# Antibody Fv substitutions against an Actinomycetales cysteine methyltransferase

Target sequence: MDDVTVERVLRVVEAIPPGRVAAYGEVGQIVGVGPRLVGRILRTWGAGVPWWRVTNSYGDHPLLARALPHWEREGIVVKPNGRGCRMSGFGADLDQLRERARPGLSELDPS

Starting Fv: VH: QVQLQQPGAELVKPGASVKVSCKASGYNFTLLTIYWVKQRPGQGLEWIGRIRPALSMTNYNQKFKGKATLTVDKSSSTAYMQLSSLTSEDSAVYYCAIISVSDTLIMDYWGQGTSVTVSS VL: DIVMTQSQKFMSTSVGDRVSVTCKASQNVYNALAWYQQKPGQSPKALIYSATTRYSGVPDRFTGSGSGTDFTLTISNVQSEDLAEYFCQQNYGFPLTFGAGTKLELK

The two are predicted to dock like this:
């Protein structure tokens, strides 16, 4: 796994606005990698970025107990089934996320 | 007992370079990004850039590209900022800082600052 | 770049008073705003994060409020040790940017 790909994932996650979430697949779409690789990168390298803002496509979070204090602070509400948040209410706009991430990603591109 | 230790002062001549160190202790150096901040009297605080030690990957404020170069030495848990082609506008206090609790996104540990003075 | 504006450079107050320091962002930064306190000769200290949450050990007389573009740091029951400069900083986007600071002076 090349270090530039790791950094691209981390910078996209950093670009997720507070109070919003993005699915692993959505982060992967921006970077050009699969959702499983995004998950592995976040498990290994993600401690320094807002990892609590990344969910599966249903809005479920694998570390929900650890994410809850962050979600409460950011106004992300747990859905009735207790597994995560509603993507319809809290999912980040993918085009906006792509634009917010663009400065950090372009810095990593070769000229 | 997180600590970031910086030299207190550096006196340098115009046109030269200076390398400011930031020695970290009390935490796992590779886990946390080092942020560098410039402060001139009356000018407030300016973010220079940051470096992720595990990957040696940097983000720079565009204003400081070509002026500042950020590096790390993982074996000594030390971050460095090199300032090049020094002018009087580079005279300032320079801080290194970290965000020790990732959920806060606030720089909660700062070095004591290095006063860089550029004079002939 | 996201410009952070603190319109008042200086504020004078008295012990026991209530003072409010304002900070305006040039675009929506949601709640991605921090406040720092800096006393003369010292490094900045963390005060408020996520616009409203006090950092560990910060007295409850310090209150952050606001979201989006308009933010306020309120100090109730001002104490003599609150003589300092206060900076806001957005962490919504890069480059990270700070307000120019507001110096609180006691009469």
């Amino acid at each position: 796994m090349d270090d530039v790909t790791v950094e691209r994932v981390l910078r996209v996650v950093e670009a997720i606005p507070p109070g919003r979430v993005a699915a692993y697949g959505e982060v992967g779409q921006i970077v050009g990698v699969g959702p499983r690789l995004v998950g592995r990168i976040l498990r290994t390298w993600g401690a320094g970025v807002p990892w609590w803002r990344v969910t599966n496509s249903y809005g479920d979070h694998p570390l929900l107990a650890r994410a809850l204090p962050h979600w409460e602070r950011e106004g992300i509400v747990v859905k009735p089934n207790g597994r995560g948040c509603r993507m319809s209410g809290f999912g980040a706009d993918l085009d906006q996320l792509r634009e917010r991430a663009r400065p950090g990603l372009s810095e990593l591109d070769p000229s | 007992q997180v600590q970031l230790q910086q030299p207190g002062a550096e006196l340098v001549k115009p046109g030269a370079s200076v390398k400011v160190s930031c020695k970290a202790s009390g935490y796992n150096f590779t886990l946390l990004t080092i942020y560098w901040v410039k402060q001139r009297p009356g000018q407030g605080l300016e973010w220079i850039g940051r470096i992720r030690p595990a990957l040696s990957m940097t983000n720079y404020n565009q204003k400081f590209k070509g002026k500042a170069t950020l590096t790390v030495d993982k074996s000594s848990s030390t971050a460095y900022m090199q300032l090049s082609s020094l002018t009087s506008e580079d005279s300032a206090v320079y801080y290194c800082a970290i965000i020790s609790v990732s959920d806060t996104l606030i720089m909660d540990y700062w070095g004591q600052g290095t006063s860089v003075t550029v004079s002939s | 770049d996201i410009v952070m504006t603190q319109s008042q450079k200086f504020m004078s107050t008295s012990v026991g008073d209530r003072v409010s320091v304002t900070c305006k962002a040039s675009q929506n930064v949601y709640n991605a705003l921090a406040w720092y306190q800096q006393k003369p000769g010292q490094s900045p200290k963390a005060l408020i994060y996520s616009a409203t949450t006090r950092y560990s050990g910060v007295p409850d007389r310090f209150t952050g409020s606001g979201s989006g573009t308009d933010f306020t740091l309120t100090i109730s029951n001002v104490q003599s040790e609150d003589l300092a400069e206060y900076f806001c900083q957005q962490n919504y986007g890069f480059p990270l940017t700070f307000g120019a600071g507001t110096k609180l002076e006691l009469k």

The target is a cysteine methyltransferase from Actinomycetales, possibly a single domain of it. Binder residues are marked HC (heavy chain) or LC (light chain) and numbered sequentially along each chain; unmarked residues belong to the target. All structures and binding outcomes here are computed, not measured.

In the starting complex, CDR-H2 lies along the helix bearing D3, E7, R11 and E14 and also reaches W45 and E107. CDR-H3 meets A47 and H70, while the light chain covers P17, P18 and R100. Each design is built on and compared with the template, the best sequence up to that point.

## HC R50→N, HC S102→A, LC Y92→L

The predicted outcome of this design is a large loss of binding. In the template, HC R50 forms a salt bridge with E14, HC S102 hydrogen-bonds to the A47 backbone, and LC Y92 rests on P17 and P18 while hydrogen-bonding to R100. Each replacement removes a charge or hydroxyl, but the variant cannot be placed reliably and the cause stays open.

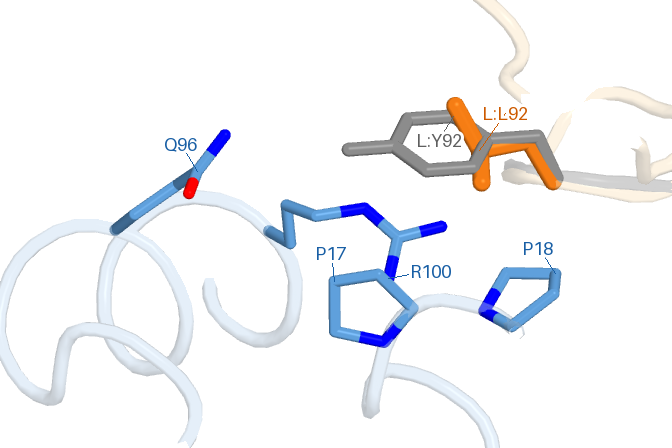
LC Y92→L is overlaid on the template's pose near P17, P18 and R100, with the old side chain gray, the new one orange and target residues blue. These views use one predicted model apiece and draw its polar contacts as dashes; the text goes by what most predictions agree on, which may be fewer bonds.

## HC L55→I, HC M57→A

Against the template, this pair is predicted to leave binding about the same. Both sit in CDR-H2. HC I55 keeps D3 and E7 but loses V6 and W45, and the small HC A57 reaches only E7, giving up D3 and V4. A new hydrogen bond from HC S102 to W51 may offset the thinner packing. The template stays.

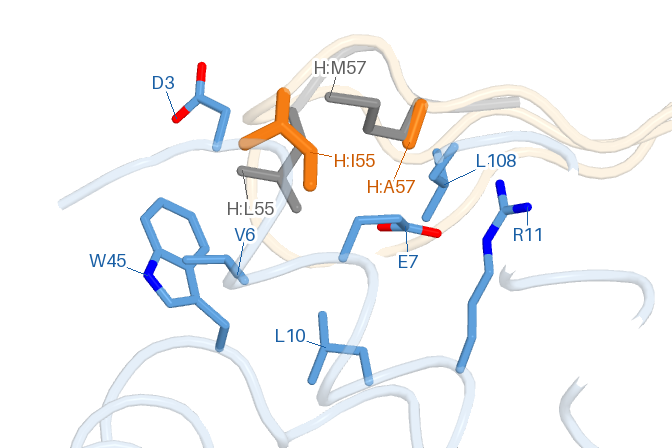
HC L55→I and HC M57→A are shown with D3, V6, E7 and W45.

## LC Y30→L, LC N31→R, LC T53→H

We would call this set neutral for predicted binding, and it is not kept. LC L30 leans on P17 where tyrosine met P18, LC R31 finds no lasting partner, and LC H53 only grazes R73, as threonine did. LC Y92 loses its P18 contact and a hydrogen bond to R100, suggesting that this edge tolerates some rearrangement.

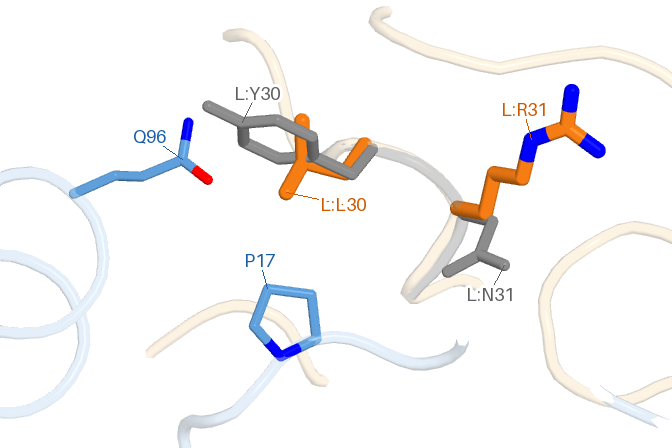
LC Y30→L and LC N31→R are shown near P17 and Q96, with the old binder overlaid on the new pose.

## HC R50→S, HC A54→V, LC S50→R

With these substitutions, the Fv is expected to bind far more loosely, and no dependable pose emerges. Serine cannot replace the HC R50 salt bridge to E14. Valine adds bulk where HC A54 meets W45, and LC R50 brings positive charge toward R73. Any of these could contribute.

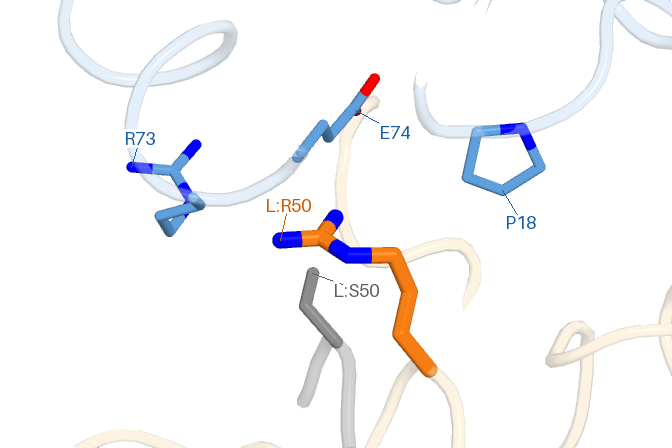
LC S50→R is shown with P18, R73 and E74.

## HC R52→S, HC D103→Q, LC G93→A

The model says this combination greatly weakens the interface, leaving the binding geometry unresolved. HC R52 normally lies against E7 and L10 and pairs with the carboxylates of E7 and E14, so its removal is a plausible cause. However, HC D103, which touches H70, and LC G93, which has no regular partner, change along with it.

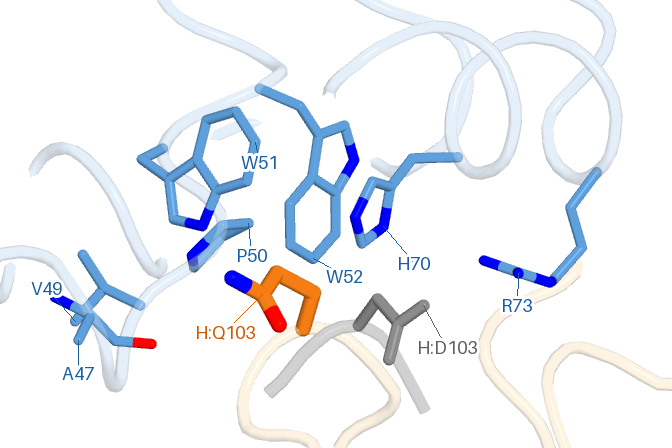
HC D103→Q is overlaid on the template's pose near W51, W52, H70 and R73.

## LC Y30→F, LC N31→Y, LC F94→Y

The predicted effect of this set on target engagement is negligible, so the template stands. None of the new rings holds a contact. LC Y30 had met P18, while LC N31 only skimmed P18, R73 and E74, and LC F94 skimmed E14. LC Y92 also leaves P18, and HC S102 loses its bond to A47. The P18 contacts appear dispensable here.

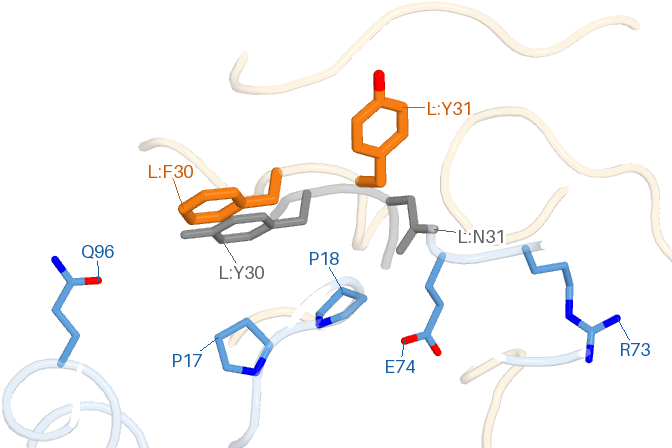
LC Y30→F and LC N31→Y are shown with P17, P18, R73 and E74.

## HC R50→K, LC T53→D

The computed outcome of this pair is a large loss of binding. HC K50 preserves the E14 salt bridge, and LC D53 stays at the fringe of R73 without pairing with it. LC Y30 and LC Y92 lose P18, but similar losses were tolerated earlier, so the contacts do not explain the drop. Arginine's broad guanidinium group may offer something lysine cannot, though the aspartate could also be responsible.

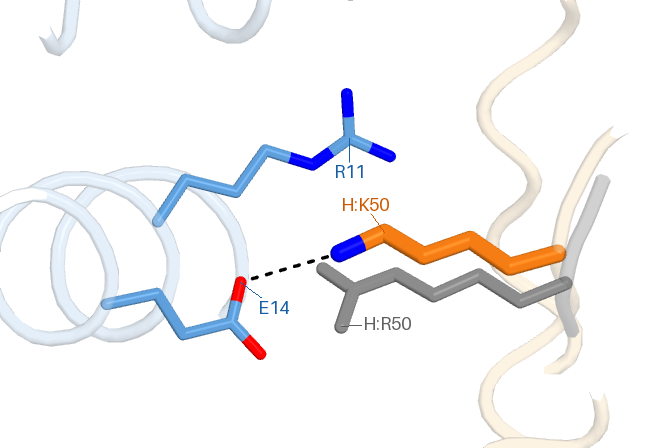
HC R50→K is shown with R11 and E14.

## HC N59→Q, LC N31→S, LC Y92→F

Against the template, these substitutions are predicted to make little difference, and they are dropped. HC Q59 trades the hydrogen bond to E107 for contact with R11, and LC S31 just brushes P18. LC F92 loses P18 and the side-chain hydrogen bond to R100, but keeps its backbone bond and its packing on P17 and R100. The ring may matter more than the hydroxyl.

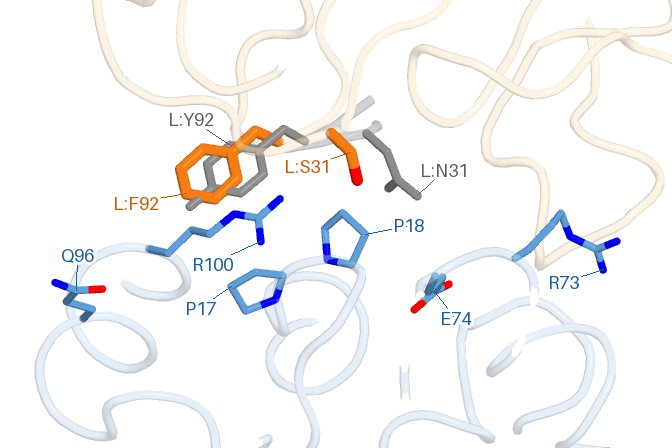
LC Y92→F and LC N31→S are shown with P17, P18, R73 and R100.

## HC M57→K, HC V101→D, LC T53→S

We would call this set a winner for predicted binding, and it becomes the template. HC K57 retains methionine's contacts with D3, V4 and E7 and adds L108; its charge plausibly suits this acidic patch, although no salt bridge appears. LC S53 now hydrogen-bonds to R73.

Like the valine before it, HC D101 has no steady partner, but the contacts of its CDR-H3 loop change. HC D103 gains a salt bridge with R66 and HC L105 settles on G48 and V49, while HC S102 loses its bond to the A47 backbone. The credit cannot be divided among the substitutions.

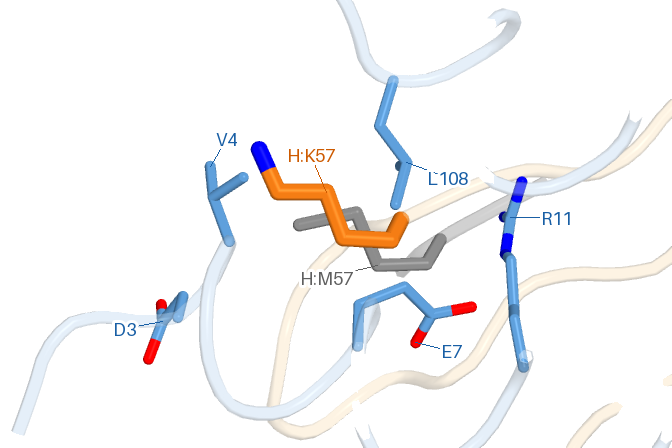
HC M57→K is shown with D3, V4, E7 and L108.

## HC K57→Y, HC T58→W, HC L105→V

This variant is expected to bind much more loosely. HC Y57 keeps lysine's neighbors and HC W58 keeps the backbone bond to R11. The shorter HC V105, however, loses G48, V49 and P50 and hardly reaches W52, which may be costly. Hydrogen bonds from HC Y60 to E107 and LC S53 to R73 also go. New contacts elsewhere with W45, H70 and R73 evidently do not compensate.

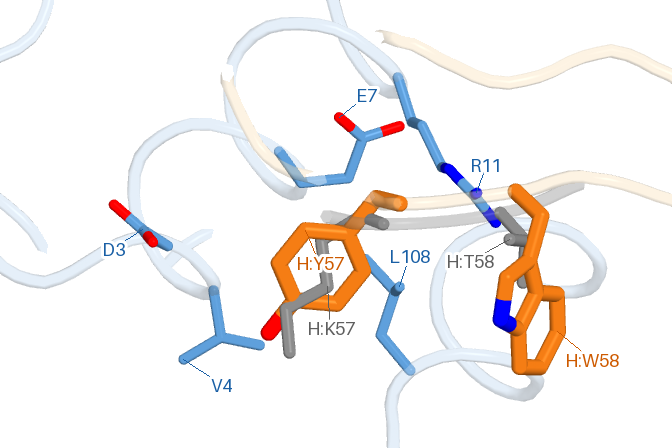
HC K57→Y and HC T58→W are shown with D3, V4, E7, R11 and L108.

## HC L31→I, HC R52→S, HC T58→E

The model says these substitutions sharply weaken the interface, and it finds no convincing placement. HC L31 was only lightly against T44 and A47, and HC T58 bonded to R11 through its backbone. Serine again strips HC R52 of the charge that pairs with E7 and E14. A similar result with different companion substitutions strengthens the case for that arginine.

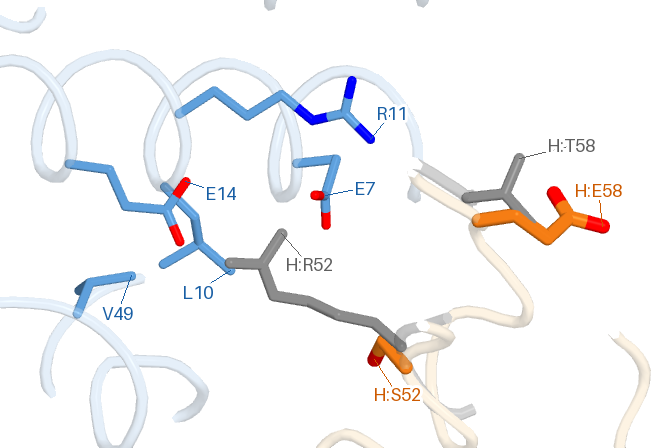
HC R52→S and HC T58→E are shown with E7, L10, R11 and E14.

## HC A54→G, LC S50→Q

The predicted effect of this pair is improved target engagement, and both substitutions carry forward. Where serine scarcely reached R73, LC Q50 lies against it and hydrogen-bonds to H70, R73 and E74. An amide both donates and accepts hydrogen bonds, which likely suits this mix of charges. HC G54 largely withdraws from W45 as HC L55 takes up that contact, and HC R52 stops packing against E7. Neither substitution is tested alone.

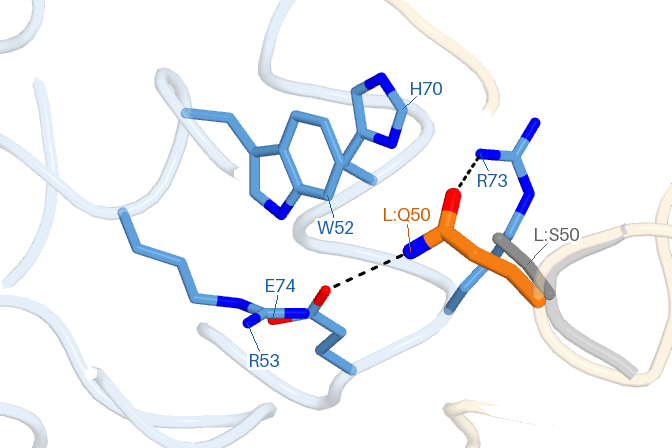
LC S50→Q is shown with H70, R73 and E74.

## HC R50→I, HC R52→N, HC S102→E

The predicted outcome of this design is a severe loss of binding, with no trustworthy pose. Neutral residues replace the arginines that pair with E7 and E14, probably removing the main electrostatic anchor. Glutamate may also crowd the spot where HC S102 now touches A47 and hydrogen-bonds to W51 and R66.

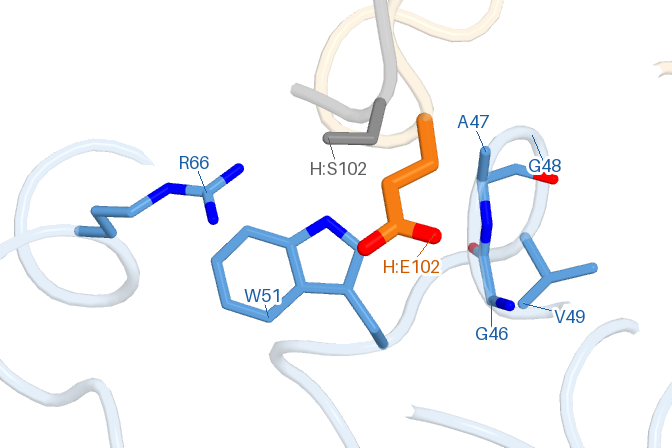
HC S102→E is overlaid on the template's pose near A47, W51 and R66.

## LC A32→V, LC Q50→Y, LC S53→Q

Against the template, this set is predicted to give a far poorer binder. LC V32 makes firmer contact with P18, but LC Y50 exchanges the bonds to H70, R73 and E74 for one to R53. LC Q53 touches R73 without serine's hydrogen bond. HC S102 also loses A47, W51 and R66, although HC R52 and HC D103 gain packing on E7 and H70. The added bulk may displace CDR-H3 as well as disrupt the polar contacts.

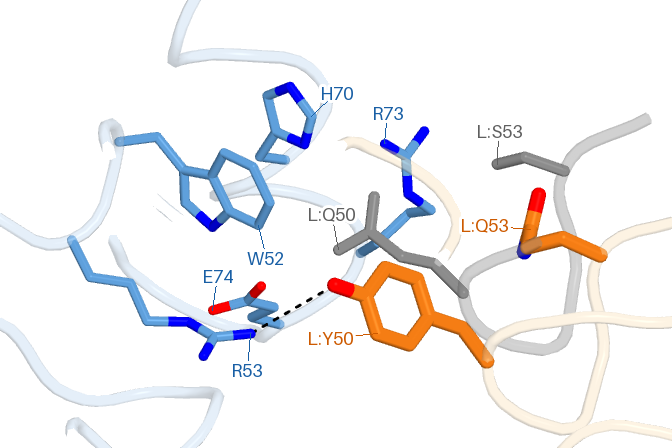
LC Q50→Y and LC S53→Q are shown with R53, H70, R73 and E74.

## HC S56→G, HC M107→L, LC N91→K

We would call this set a winner for computed binding, and it is the new template. These positions, in CDR-H2, CDR-H3 and CDR-L3 respectively, have no persistent target contact before or after. The one gain is a restored hydrogen bond from LC Y92 to R100. An indirect effect on loop shape is possible, but the contacts say little about the cause.

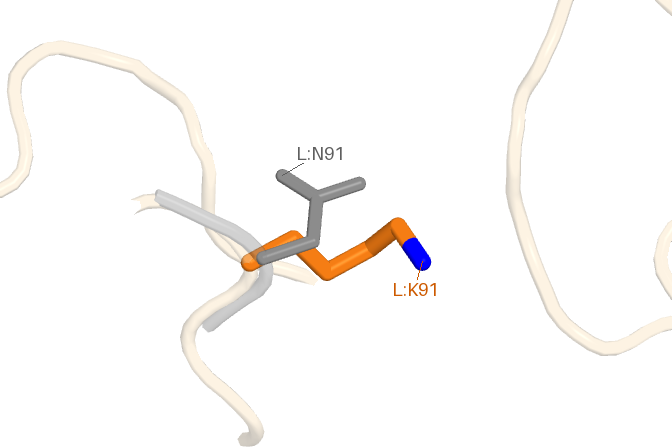
LC N91→K is shown with no target residue close enough to draw.

## HC K57→Q, LC N31→Q, LC Y92→Q

With these glutamines, the Fv is expected to bind more loosely. HC Q57 keeps E7 and L108 but loses D3 and V4, and LC Q31 remains peripheral. LC Q92 gives up tyrosine's hydrogen bonds to R100 and only skims that residue and P18. LC Q50 also loses its bond to R73. The result fits a preference for a ring at LC 92 without isolating it.

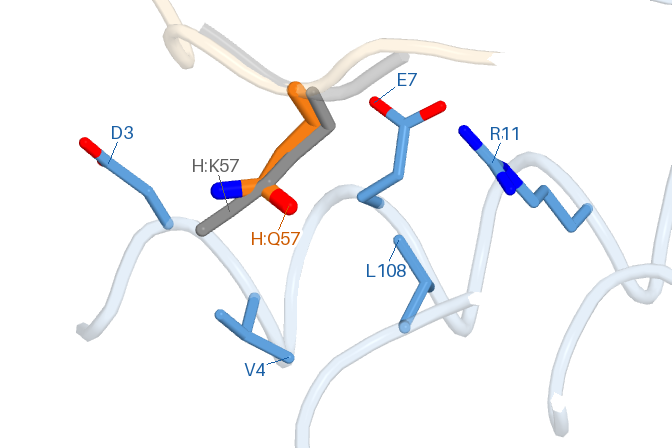
HC K57→Q is shown with D3, V4, E7 and L108.

## HC L55→V, HC S102→D, LC N31→Q

The model says this combination weakens the interface. HC V55 keeps D3, V6 and W45 but loses E7. HC D102 retains A47 and the backbone bond to W51, yet loses the bond to R66 despite its complementary charge. LC Q31 gains a hydrogen bond to the R73 backbone, and HC N59 meets R11. These gains may be outweighed by HC R52 losing W45 and its salt bridge with E14.

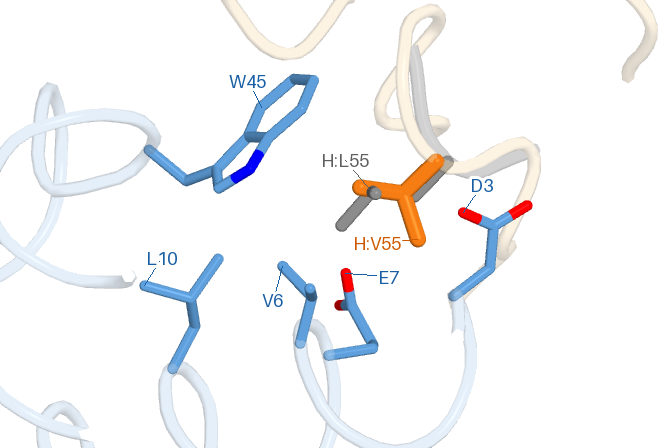
HC L55→V is shown with D3, V6, E7 and W45.

## HC L31→V, HC D103→E, LC Y49→Q

The predicted effect of this set is reduced target engagement. HC V31 still meets W45, and framework position LC 49 stays marginal to R73. HC E103 keeps aspartate's charge but loses both the R66 salt bridge and the H70 hydrogen bond, suggesting that length matters here. HC L105 leaves G48 and V49 and HC R52 leaves W45, while HC L32 picks up A47.

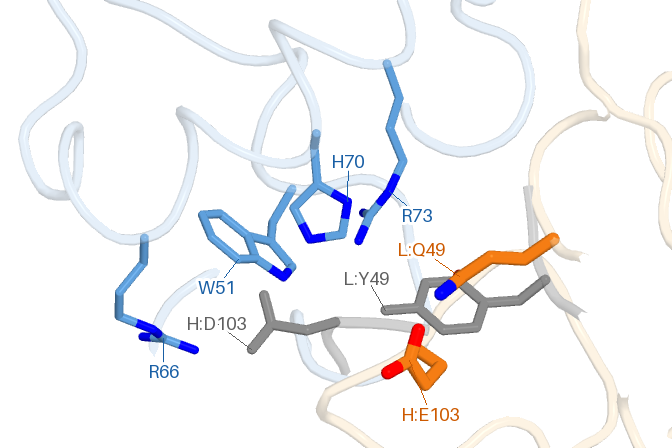
HC D103→E and LC Y49→Q are shown with R66, H70 and R73.

## The resulting Fv

The best design carries HC A54→G, S56→G, M57→K, V101→D and M107→L, together with LC S50→Q, T53→S and N91→K. It is predicted to bind far better than the starting Fv, and its interface is modelled with confidence.

Final Fv: VH: QVQLQQPGAELVKPGASVKVSCKASGYNFTLLTIYWVKQRPGQGLEWIGRIRPGLGKTNYNQKFKGKATLTVDKSSSTAYMQLSSLTSEDSAVYYCAIISDSDTLILDYWGQGTSVTVSS VL: DIVMTQSQKFMSTSVGDRVSVTCKASQNVYNALAWYQQKPGQSPKALIYQATSRYSGVPDRFTGSGSGTDFTLTISNVQSEDLAEYFCQQKYGFPLTFGAGTKLELK

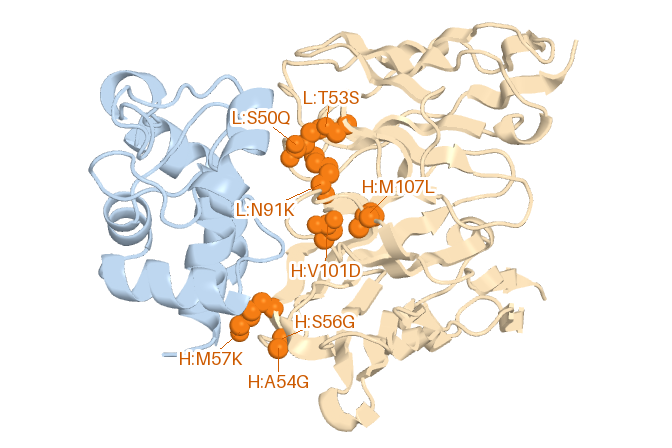
The whole final complex shows the target in pale blue, the binder in pale orange and the side chains that differ from the start as orange spheres.

## What this target wants from a binder

The predictions favor arginines at HC 50, facing E14, and HC 52, facing E7 and E14. Every design that replaces either is predicted to bind far worse, even with lysine at HC 50, though other substitutions always accompany the change. Nearby, they favor leucine at HC 55 against V6 and W45, and lysine at HC 57 across D3, V4, E7 and L108. The backbones of HC 58 and HC 60 bond to R11 and E107.

In CDR-H3, the preferred side chains are a small serine at HC 102, a short aspartate at HC 103 for R66 and H70, and a leucine at HC 105 long enough to cover G48, V49, P50 and W52. On the light chain, they are glutamine at LC 50 and serine at LC 53 near R73, with an aromatic ring at LC 92 against R100. LC 30 and LC 31 appear tolerant of change.

The predictions argue against removing the CDR-H2 arginines, lengthening HC 103, shortening HC 105, or putting arginine or tyrosine at LC 50. Since substitutions are always tested in groups, each of these preferences is an inference.